Side chains at the interface of an antibody Fv and an XRE family regulator

The target is an XRE family transcriptional regulator from Cyanophyceae: MFLTATRMDMKELREKAGLSAEEAAFKLGVAHSTIRNWESGKTEPSLGVTKISELLRLYQCTFEQLEEAVRETRTKIH

The starting binder is an antibody Fv: VH: EVQLQQSGTVLARPGASVKMSCEASGYTVTVDFAHWLKKRPGQGLEWIGTIYPYWGLTSYNQRFKGKAKLTAVTSTSTAYMELSSLTNEDSAVYYCTRRVKDPDDGSFSIYWGQGTTLTVSS VL: DIQMTQTTSSLSASLGDRVTISCRASQDIDKDLTWYQQKPDGTVKLLIYATSRLASGVPSRFSGSGSGTDYSLTISNLEQEDVANYFCQQRSRLPWTFGGGTKLEIK

Here is the predicted structure of the unmutated complex.
């Protein structure tokens, strides 16, 4: 059995990249509240393709890891 | 090995301006942020502001808006801070810190320069 | 501004001891708390970020914990090289603010 899950939520994904919410928001051109809403599960990233590419590079993650983080955030909320 | 080298001690008169530098050297990695801090004797560290060199974008502590101006030159990995209209209150040690990411494994660290001492006197 | 308070300015302990250094915020900082080590020669290193995540290359005898307004850094099995000033930083809200530091000495 090879299910050694390193399941990160959205906040943990940003934290692993060493970014404050203000730093991430500034780099992505979104409001600080947008980052906080992603991390609380109120919303999920709803960005154009080029902006998603920037997010993946900034957080140093794959699209699959980002999707897992969104799902994990929802799971931890409920 | 990454090192942050800050420019040397400055002696200045009230009303003058000073520009100090913070150069990253050593291993070539992506250096995204430069943060500037002020340390006066008997007081804690104060965050002055941050520059994001790739876009040249800045964020300032409200207390330092109009006092400090942050710039950067990415080709030399050097960040700059200019302080204007100097007063006795500006006498301090100024530190730069930079976030450095390893592009291979995503690890990061925060490096600190050795500090630049500014003395403003009549 | 969020005030960060380290009430202990200096602390003396013996080799092998467990030492805990406290940092309190004037309001909830949502675990956005960072610890730095400043050696006597003036060099500063990142120890811990996001309350409990060890920075690369930091020995496992360092650990961090806390939530809300109350945070701590613990050093177990104290070694001579741990003589340093330890200070916290909150990165939850601008302006980012720092604790005053706790100087650790070995008896």
């Amino acid at each position: 059995m090879f299910l050694t899950a390193t399941r990160m939520d959205m906040k943990e994904l940003r934290e692993k990249a060493g970014l404050s919410a203000e730093e991430a928001a500034f780099k992505l051109g979104v409001a600080h509240s947008t980052i906080r809403n992603w991390e609380s599960g109120k919303t999920e990233p709803s960005l154009g393709v080029t902006k998603i590419s920037e997010l993946l590079r900034l957080y140093q993650c794959t699209f699959e890891q980002l999707e897992e983080a969104v799902r994990e955030t929802r799971t931890k909320i409920h | 090995e990454v090192q942050l080298q800050q420019s040397g001690t400055v002696l200045a008169r009230p009303g003058a301006s000073v520009k100090m530098s913070c150069e990253a050297s050593g291993y070539t990695v992506t250096v995204d942020f430069a943060h500037w801090l002020k340390k006066r004797p008997g007081q804690g560290l104060e965050w002055i502001g941050t520059i994001y060199p790739y876009w040249g974008l800045t964020s300032y502590n409200q207390r330092f808006k109009g006092k400090a101006k942050l710039t950067a030159v990415t080709s030399t990995s050097t960040a700059y801070m200019e302080l204007s209209s100097l007063t006795n209150e500006d006498s301090a040690v100024y530190y730069c810190t930079r976030r450095v990411k390893d592009p291979d494994d995503g690890s990061f660290s925060i490096y600190w320069g050795q500090g630049t001492t500014l003395t403003v006197s009549s | 501004d969020i005030q960060m308070t380290q009430t202990t300015s200096s602390l003396s302990a013996s080799l092998g001891d467990r030492v805990t250094i406290s940092c309190r915020a004037s309001q909830d900082i949502d675990k956005d708390l960072t610890w730095y080590q400043q050696k006597p020669d003036g060099t500063v290193k990142l120890l811990i970020y996001a309350t409990s995540r060890l920075a690369s290359g930091v020995p496992s005898r360092f650990s961090g914990s806390g939530s809300g307004t109350d945070y701590s850094l613990t050093i177990s099995n104290l070694e001579q090289e741990d003589v340093a000033n330890y200070f916290c930083q909150q990165r939850s809200r601008l302006p980012w603010t720092f604790g005053g530091g706790t100087k650790l000495e070995i008896k």

Numbering is sequential along each chain. Binder residues are always marked heavy or light, and unmarked residues belong to the target.

The site is mostly helical and rich in charge. A stretch bearing K11, E12 and E15 leads through a loop, G18 to S20, into a helix presenting E22, E23, F26 and K27. Farther along the chain, H32, R36, R57, L58 and Q60 also face the binder.

All structures here are modeled, and each outcome is a prediction drawn from them, not a measurement. Each trial is compared with the baseline, the best design so far.

Trial 1 makes the edit light R91W in CDR-L3, where the arginine forms a salt bridge with E23. If the binder takes on this edit, its engagement with the target will likely be impaired. The variant cannot be placed reliably on the target. Tryptophan gives up the positive charge and adds a rigid ring, and either could be responsible.

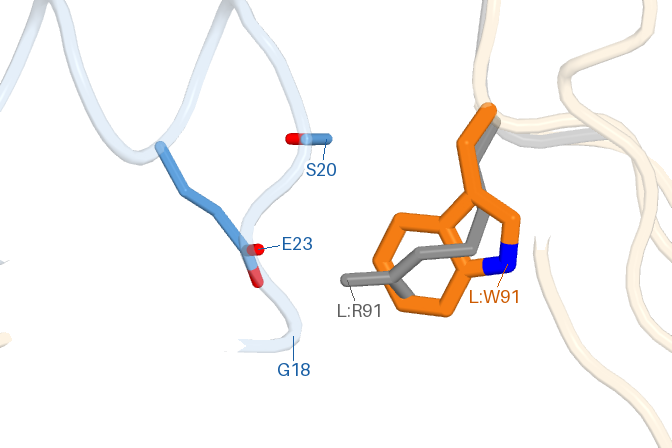
Light R91W laid onto the baseline pose near G18, S20 and E23, with the old side chain gray, the new one orange and target residues blue. Only one of the repeated predictions is pictured each time, with dashes for its possible hydrogen bonds; the discussion ignores those that don't recur across predictions.

Trial 2 combines heavy G106P and heavy F108G in CDR-H3. The glycine grazes Q60, while the phenylalanine rests against A17 and G18. My guess from the modeling is that the pair weakens binding. No dependable binding orientation emerges. Proline restricts the backbone and glycine leaves no side chain for packing, but their effects cannot be separated here.

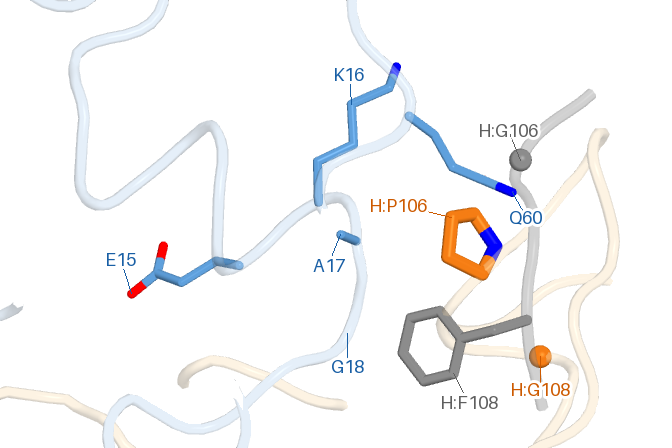
Heavy G106P and heavy F108G laid onto the baseline pose near A17, G18 and Q60.

Trial 3 introduces heavy Y54E and heavy W55D in CDR-H2, where neither aromatic residue has a steady target contact. In comparison to the baseline, this binder shows a predicted gain in affinity, and both edits carry forward. Heavy E54 forms a salt bridge with R57, and heavy D55 with K27. Heavy R99 also gains a hydrogen bond to the L58 backbone, and heavy F108 reaches K16. Complementary charge probably explains the gain, though neither edit can be credited alone.

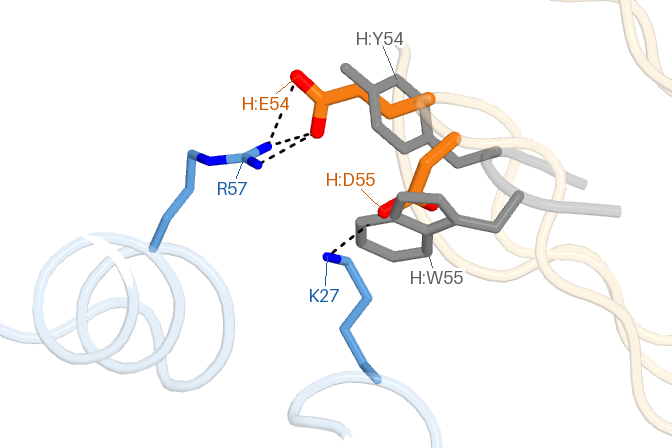
Heavy Y54E and heavy W55D with K27 and R57.

Trial 4 tests heavy Y52Q in CDR-H2, where the tyrosine lies against K27. Here's my read on the prediction: probably a loss in affinity. Glutamine touches F26 and K27, but heavy D55 loses its salt bridge, and the recently gained contacts of heavy R99 and heavy F108 disappear. The ring may help hold K27 and the surrounding interface in position.

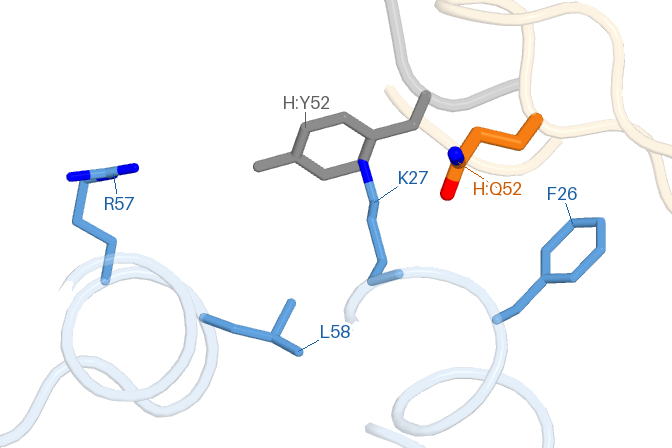
Heavy Y52Q with F26, K27, R57 and L58.

Trial 5 pairs heavy F33R in CDR-H1 with light R53K in CDR-L2. The phenylalanine nestles among L19, E23, F26 and L58, and the arginine forms salt bridges with E12 and E15. Predicted binding under these edits is severely impaired. The model finds no trustworthy placement. Burying a charge among largely nonpolar neighbors is a plausible cause, although lysine's shorter reach could contribute.

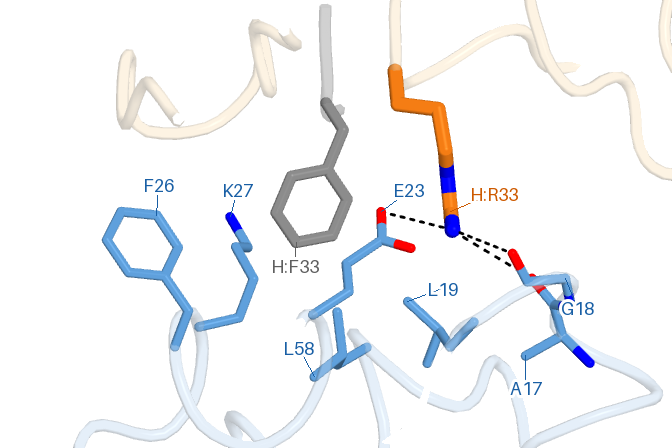
Heavy F33R with L19, E23, F26 and L58.

Trial 6 tests light A50R in CDR-L2, where alanine sits against E15. With this edit in place, the binder is predicted to underperform the baseline by a wide margin. Its pose is too uncertain for contacts to be read. Arginine beside a glutamate looks attractive on charge alone, but there may be no room for so long a side chain.

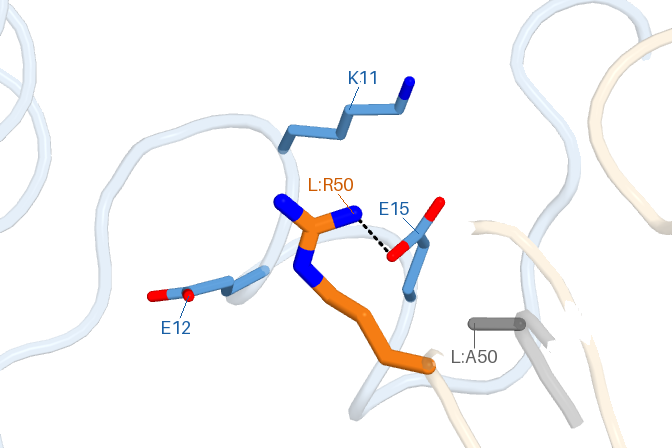
Light A50R with K11, E12 and E15.

Trial 7 makes the edit heavy S59R in CDR-H2, where serine touches F26. If the binder takes on this edit, its engagement is expected to be enhanced, so it joins the baseline. Arginine keeps the F26 contact, and light R93 now meets H32. The longer side chain may cover the aromatic ring better, while its charge may suit nearby E22.

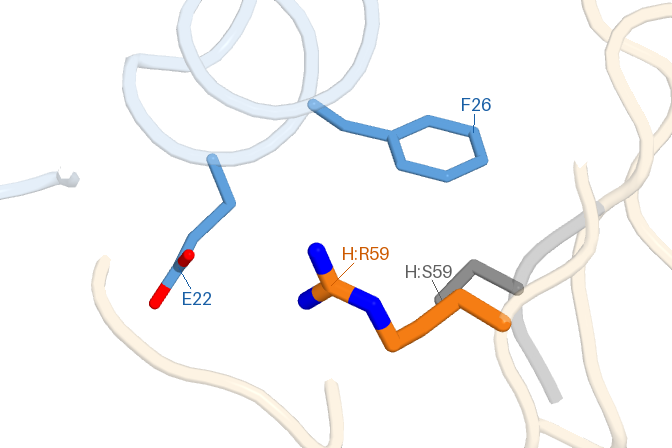
Heavy S59R with E22 and F26.

Trial 8 tests heavy K101I in CDR-H3, where lysine leans on Q60. My guess, following the model, is that it strengthens binding, and the edit is kept. Isoleucine touches the same residue, so the contacts do not explain the gain. A nonpolar side chain may be less costly to shield from water than a lysine without a salt bridge to the target.

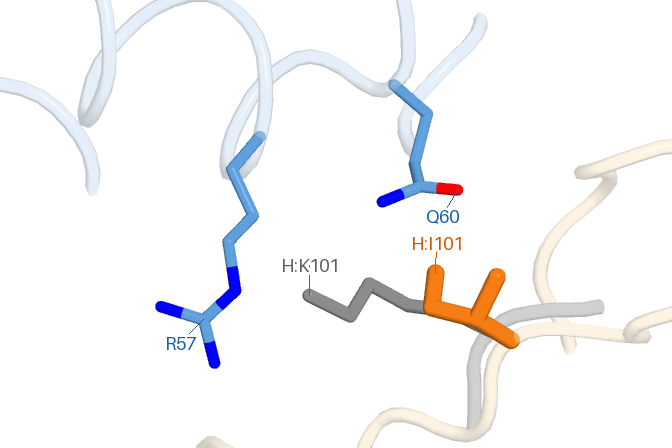
Heavy K101I with R57 and Q60.

Trial 9 tests heavy R59Y, replacing the arginine that rests on F26. In comparison to the baseline, the binder shows a computed loss of affinity. Tyrosine also meets F26, but heavy F33 no longer does. Since serine, arginine and tyrosine all touch F26, that contact alone cannot explain the preference. Arginine's charge or flexibility may matter.

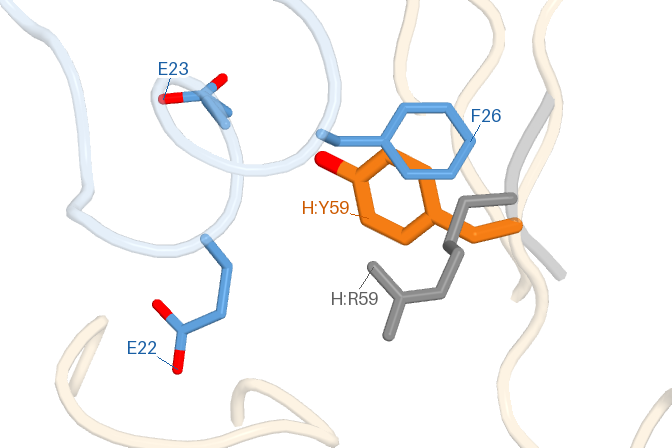
Heavy R59Y with E22, E23 and F26.

Trial 10 makes the edit heavy S107Q at a CDR-H3 position with no lasting target contact. Here's my read: probably no real difference in predicted affinity, so serine stays. Glutamine finds no steady partner either, which suggests that this side chain lies outside the interface.

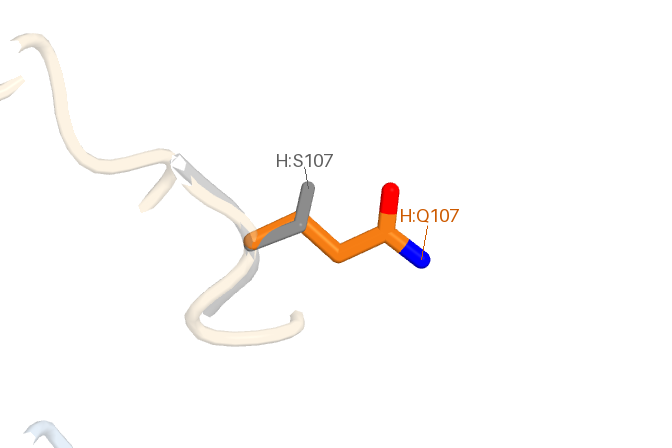
Heavy S107Q, with no target residue close enough to draw.

Trial 11 combines light D30T in CDR-L1 with light S92G in CDR-L3. The aspartate forms salt bridges with K11 and R36 and a backbone hydrogen bond with K11, while the serine has a backbone hydrogen bond with R36. Modeled binding under these edits is impaired. Both hydrogen bonds survive and heavy R59 gains a salt bridge with E22, but the aspartate's bridges vanish. Losing that charge is the likelier cause, though glycine may also loosen its loop.

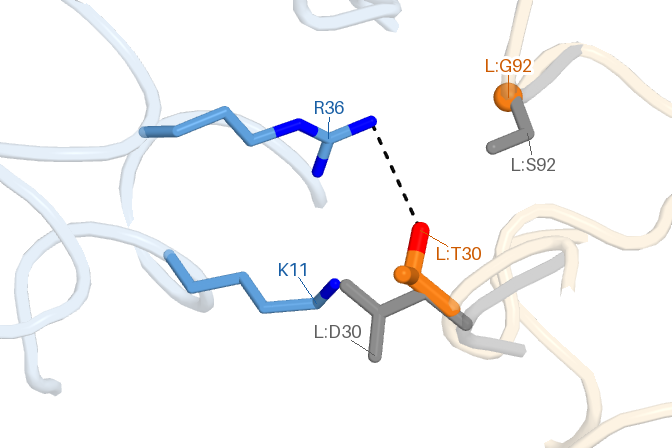
Light D30T and light S92G with K11 and R36.

Trial 12 tests heavy F33L, replacing the ring that contacts L19, E23, F26 and L58. With leucine in place, the binder is expected to underperform the baseline. Only the E23 contact remains, and heavy D55 comes close to the like charge of target E54. Being hydrophobic seems insufficient here, since spanning this patch probably takes a broad ring.

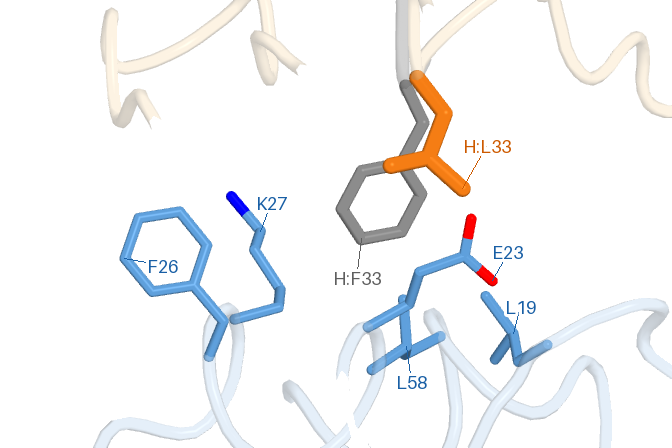
Heavy F33L with L19, E23, F26 and L58.

Trial 13 pairs heavy R99S in CDR-H3 with light D32Q in CDR-L1. The arginine hydrogen bonds to the A17 and L58 backbones and lies against L19. The aspartate forms a salt bridge with R36 but sits near the negative E15. If the binder takes on both edits, its predicted engagement is greatly impaired. Serine now hydrogen bonds to E23 and glutamine to E15, while heavy F33, heavy H35 and heavy F108 each lose some packing. The new bonds apparently cannot replace the backbone anchoring and the salt bridge, though each edit's share is unknown.

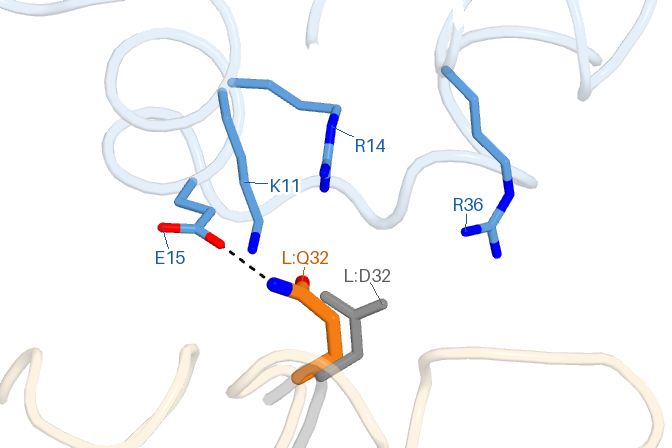
Light D32Q with K11, R14, E15 and R36.

Trial 14 tests heavy F108L, where the CDR-H3 ring covers K16, A17 and G18. My guess from the prediction is that it weakens binding sharply. Leucine reaches only G18, light R91 loses its packing against S20, and light S92 loses its bond with R36. The ring probably seats the Fv against the end of this helix, which also fits the result with glycine in trial 2.

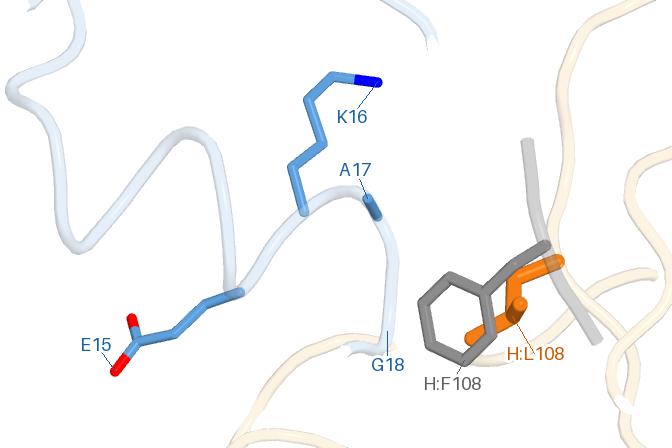
Heavy F108L with K16, A17 and G18.

Trial 15 tests light S92Q, at the serine that has a backbone hydrogen bond with R36. In comparison to the baseline, predicted affinity is about the same, and the edit is not kept. The backbone bond moves to H32, and light D30 loses its bridge with R36. This part of the interface seems to tolerate some rearrangement.

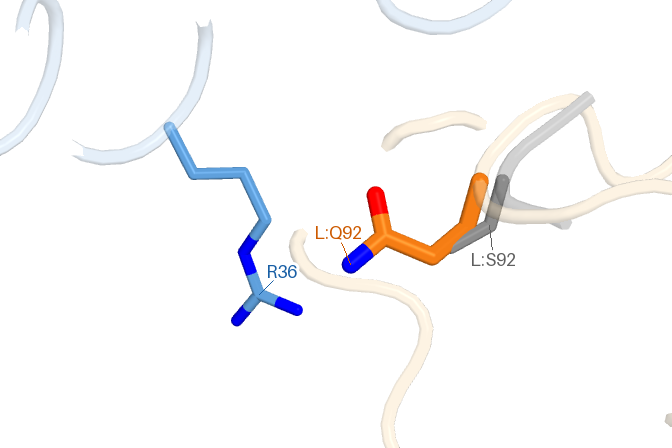
Light S92Q with R36.

Trial 16 makes the edit light L94Y in CDR-L3, where leucine rests against E22. Here's my read on the model: probably no real difference, so leucine stays. Tyrosine keeps the packing and adds a backbone hydrogen bond with E22. A new hydrogen bond can bring little benefit when it merely replaces one to water, as may happen here.

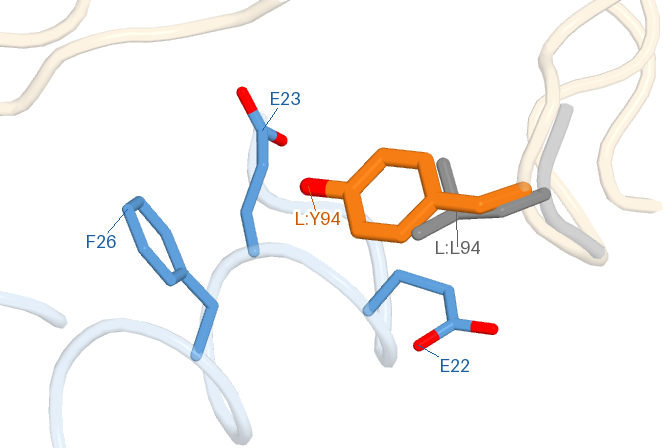
Light L94Y with E22, E23 and F26.

Trial 17 combines light D32E with the framework edit light Y49M. The aspartate pairs with R36 near E15, and the tyrosine only brushes E15 and K16. Computed binding under these edits is strongly impaired. Glutamate pairs with R14 instead and approaches the negative E39, methionine meets G18, and light R53 loses its bridge with E15. The longer acid may upset the charge network, but losing the tyrosine could matter too.

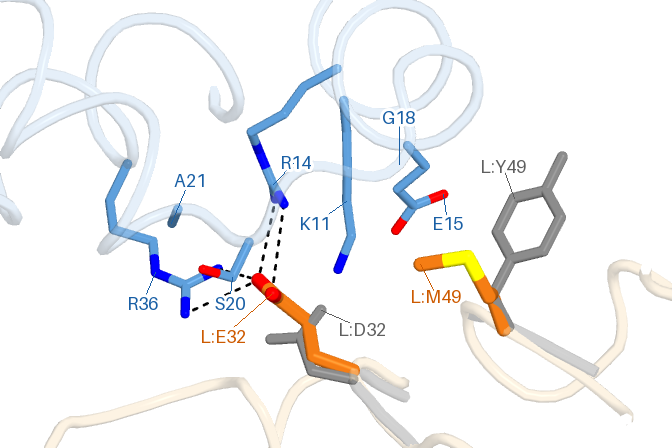
Light D32E and light Y49M with R14, E15, G18 and R36.

Trial 18 tests light S92E, again replacing the serine bonded to R36. With this edit in place, the binder is predicted to roughly match the baseline, which stays unchanged. As with glutamine, the backbone bond shifts to H32. The side chain probably matters little because the contact runs through the backbone.

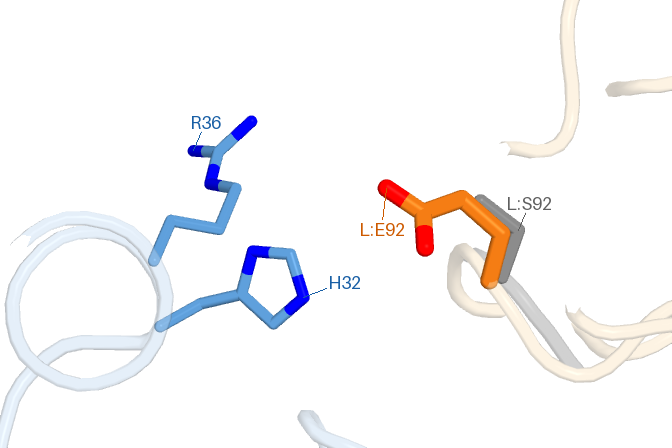
Light S92E with H32 and R36.

The best design of the series is that of trial 8, carrying heavy Y54E, heavy W55D, heavy S59R and heavy K101I. It is predicted to bind far better than the start, with a confidently modeled interface.

Its sequence is: VH: EVQLQQSGTVLARPGASVKMSCEASGYTVTVDFAHWLKKRPGQGLEWIGTIYPEDGLTRYNQRFKGKAKLTAVTSTSTAYMELSSLTNEDSAVYYCTRRVIDPDDGSFSIYWGQGTTLTVSS VL: DIQMTQTTSSLSASLGDRVTISCRASQDIDKDLTWYQQKPDGTVKLLIYATSRLASGVPSRFSGSGSGTDYSLTISNLEQEDVANYFCQQRSRLPWTFGGGTKLEIK

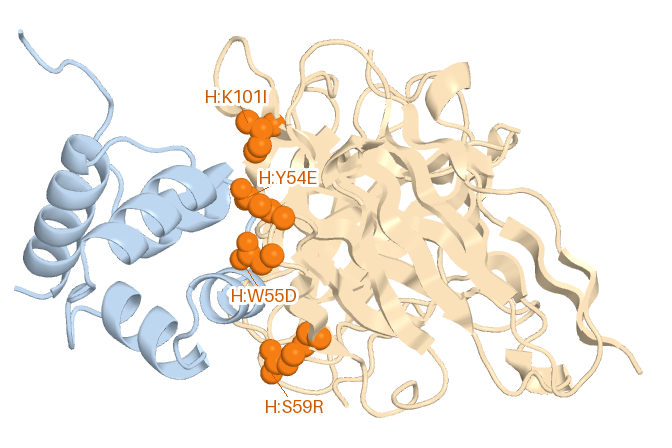
The whole final complex, with the target pale blue, the binder pale orange and side chains that differ from the start as orange spheres.

Against this target, the predictions favor aromatic packing surrounded by matched charges. Heavy F33 spans L19, E23, F26 and L58, heavy F108 covers K16 to G18, and heavy Y52 supports K27. Acids at heavy 54 and 55, tested together, suit R57 and K27. Arginine is preferred at heavy 59 beside F26, and isoleucine over lysine at heavy 101 beside Q60.

The predictions also favor keeping light R91 opposite E23. Paired edits suggest, less directly, keeping heavy R99 against the target backbone, light R53 opposite E15, and light D30 and light D32 facing the basic patch of K11 and R36. Heavy 107, light 92 and light 94 tolerate the single edits tried. The changes to avoid are trading the central rings for smaller side chains, putting a long side chain at light 50, and removing or displacing a charge that already has a partner on the target.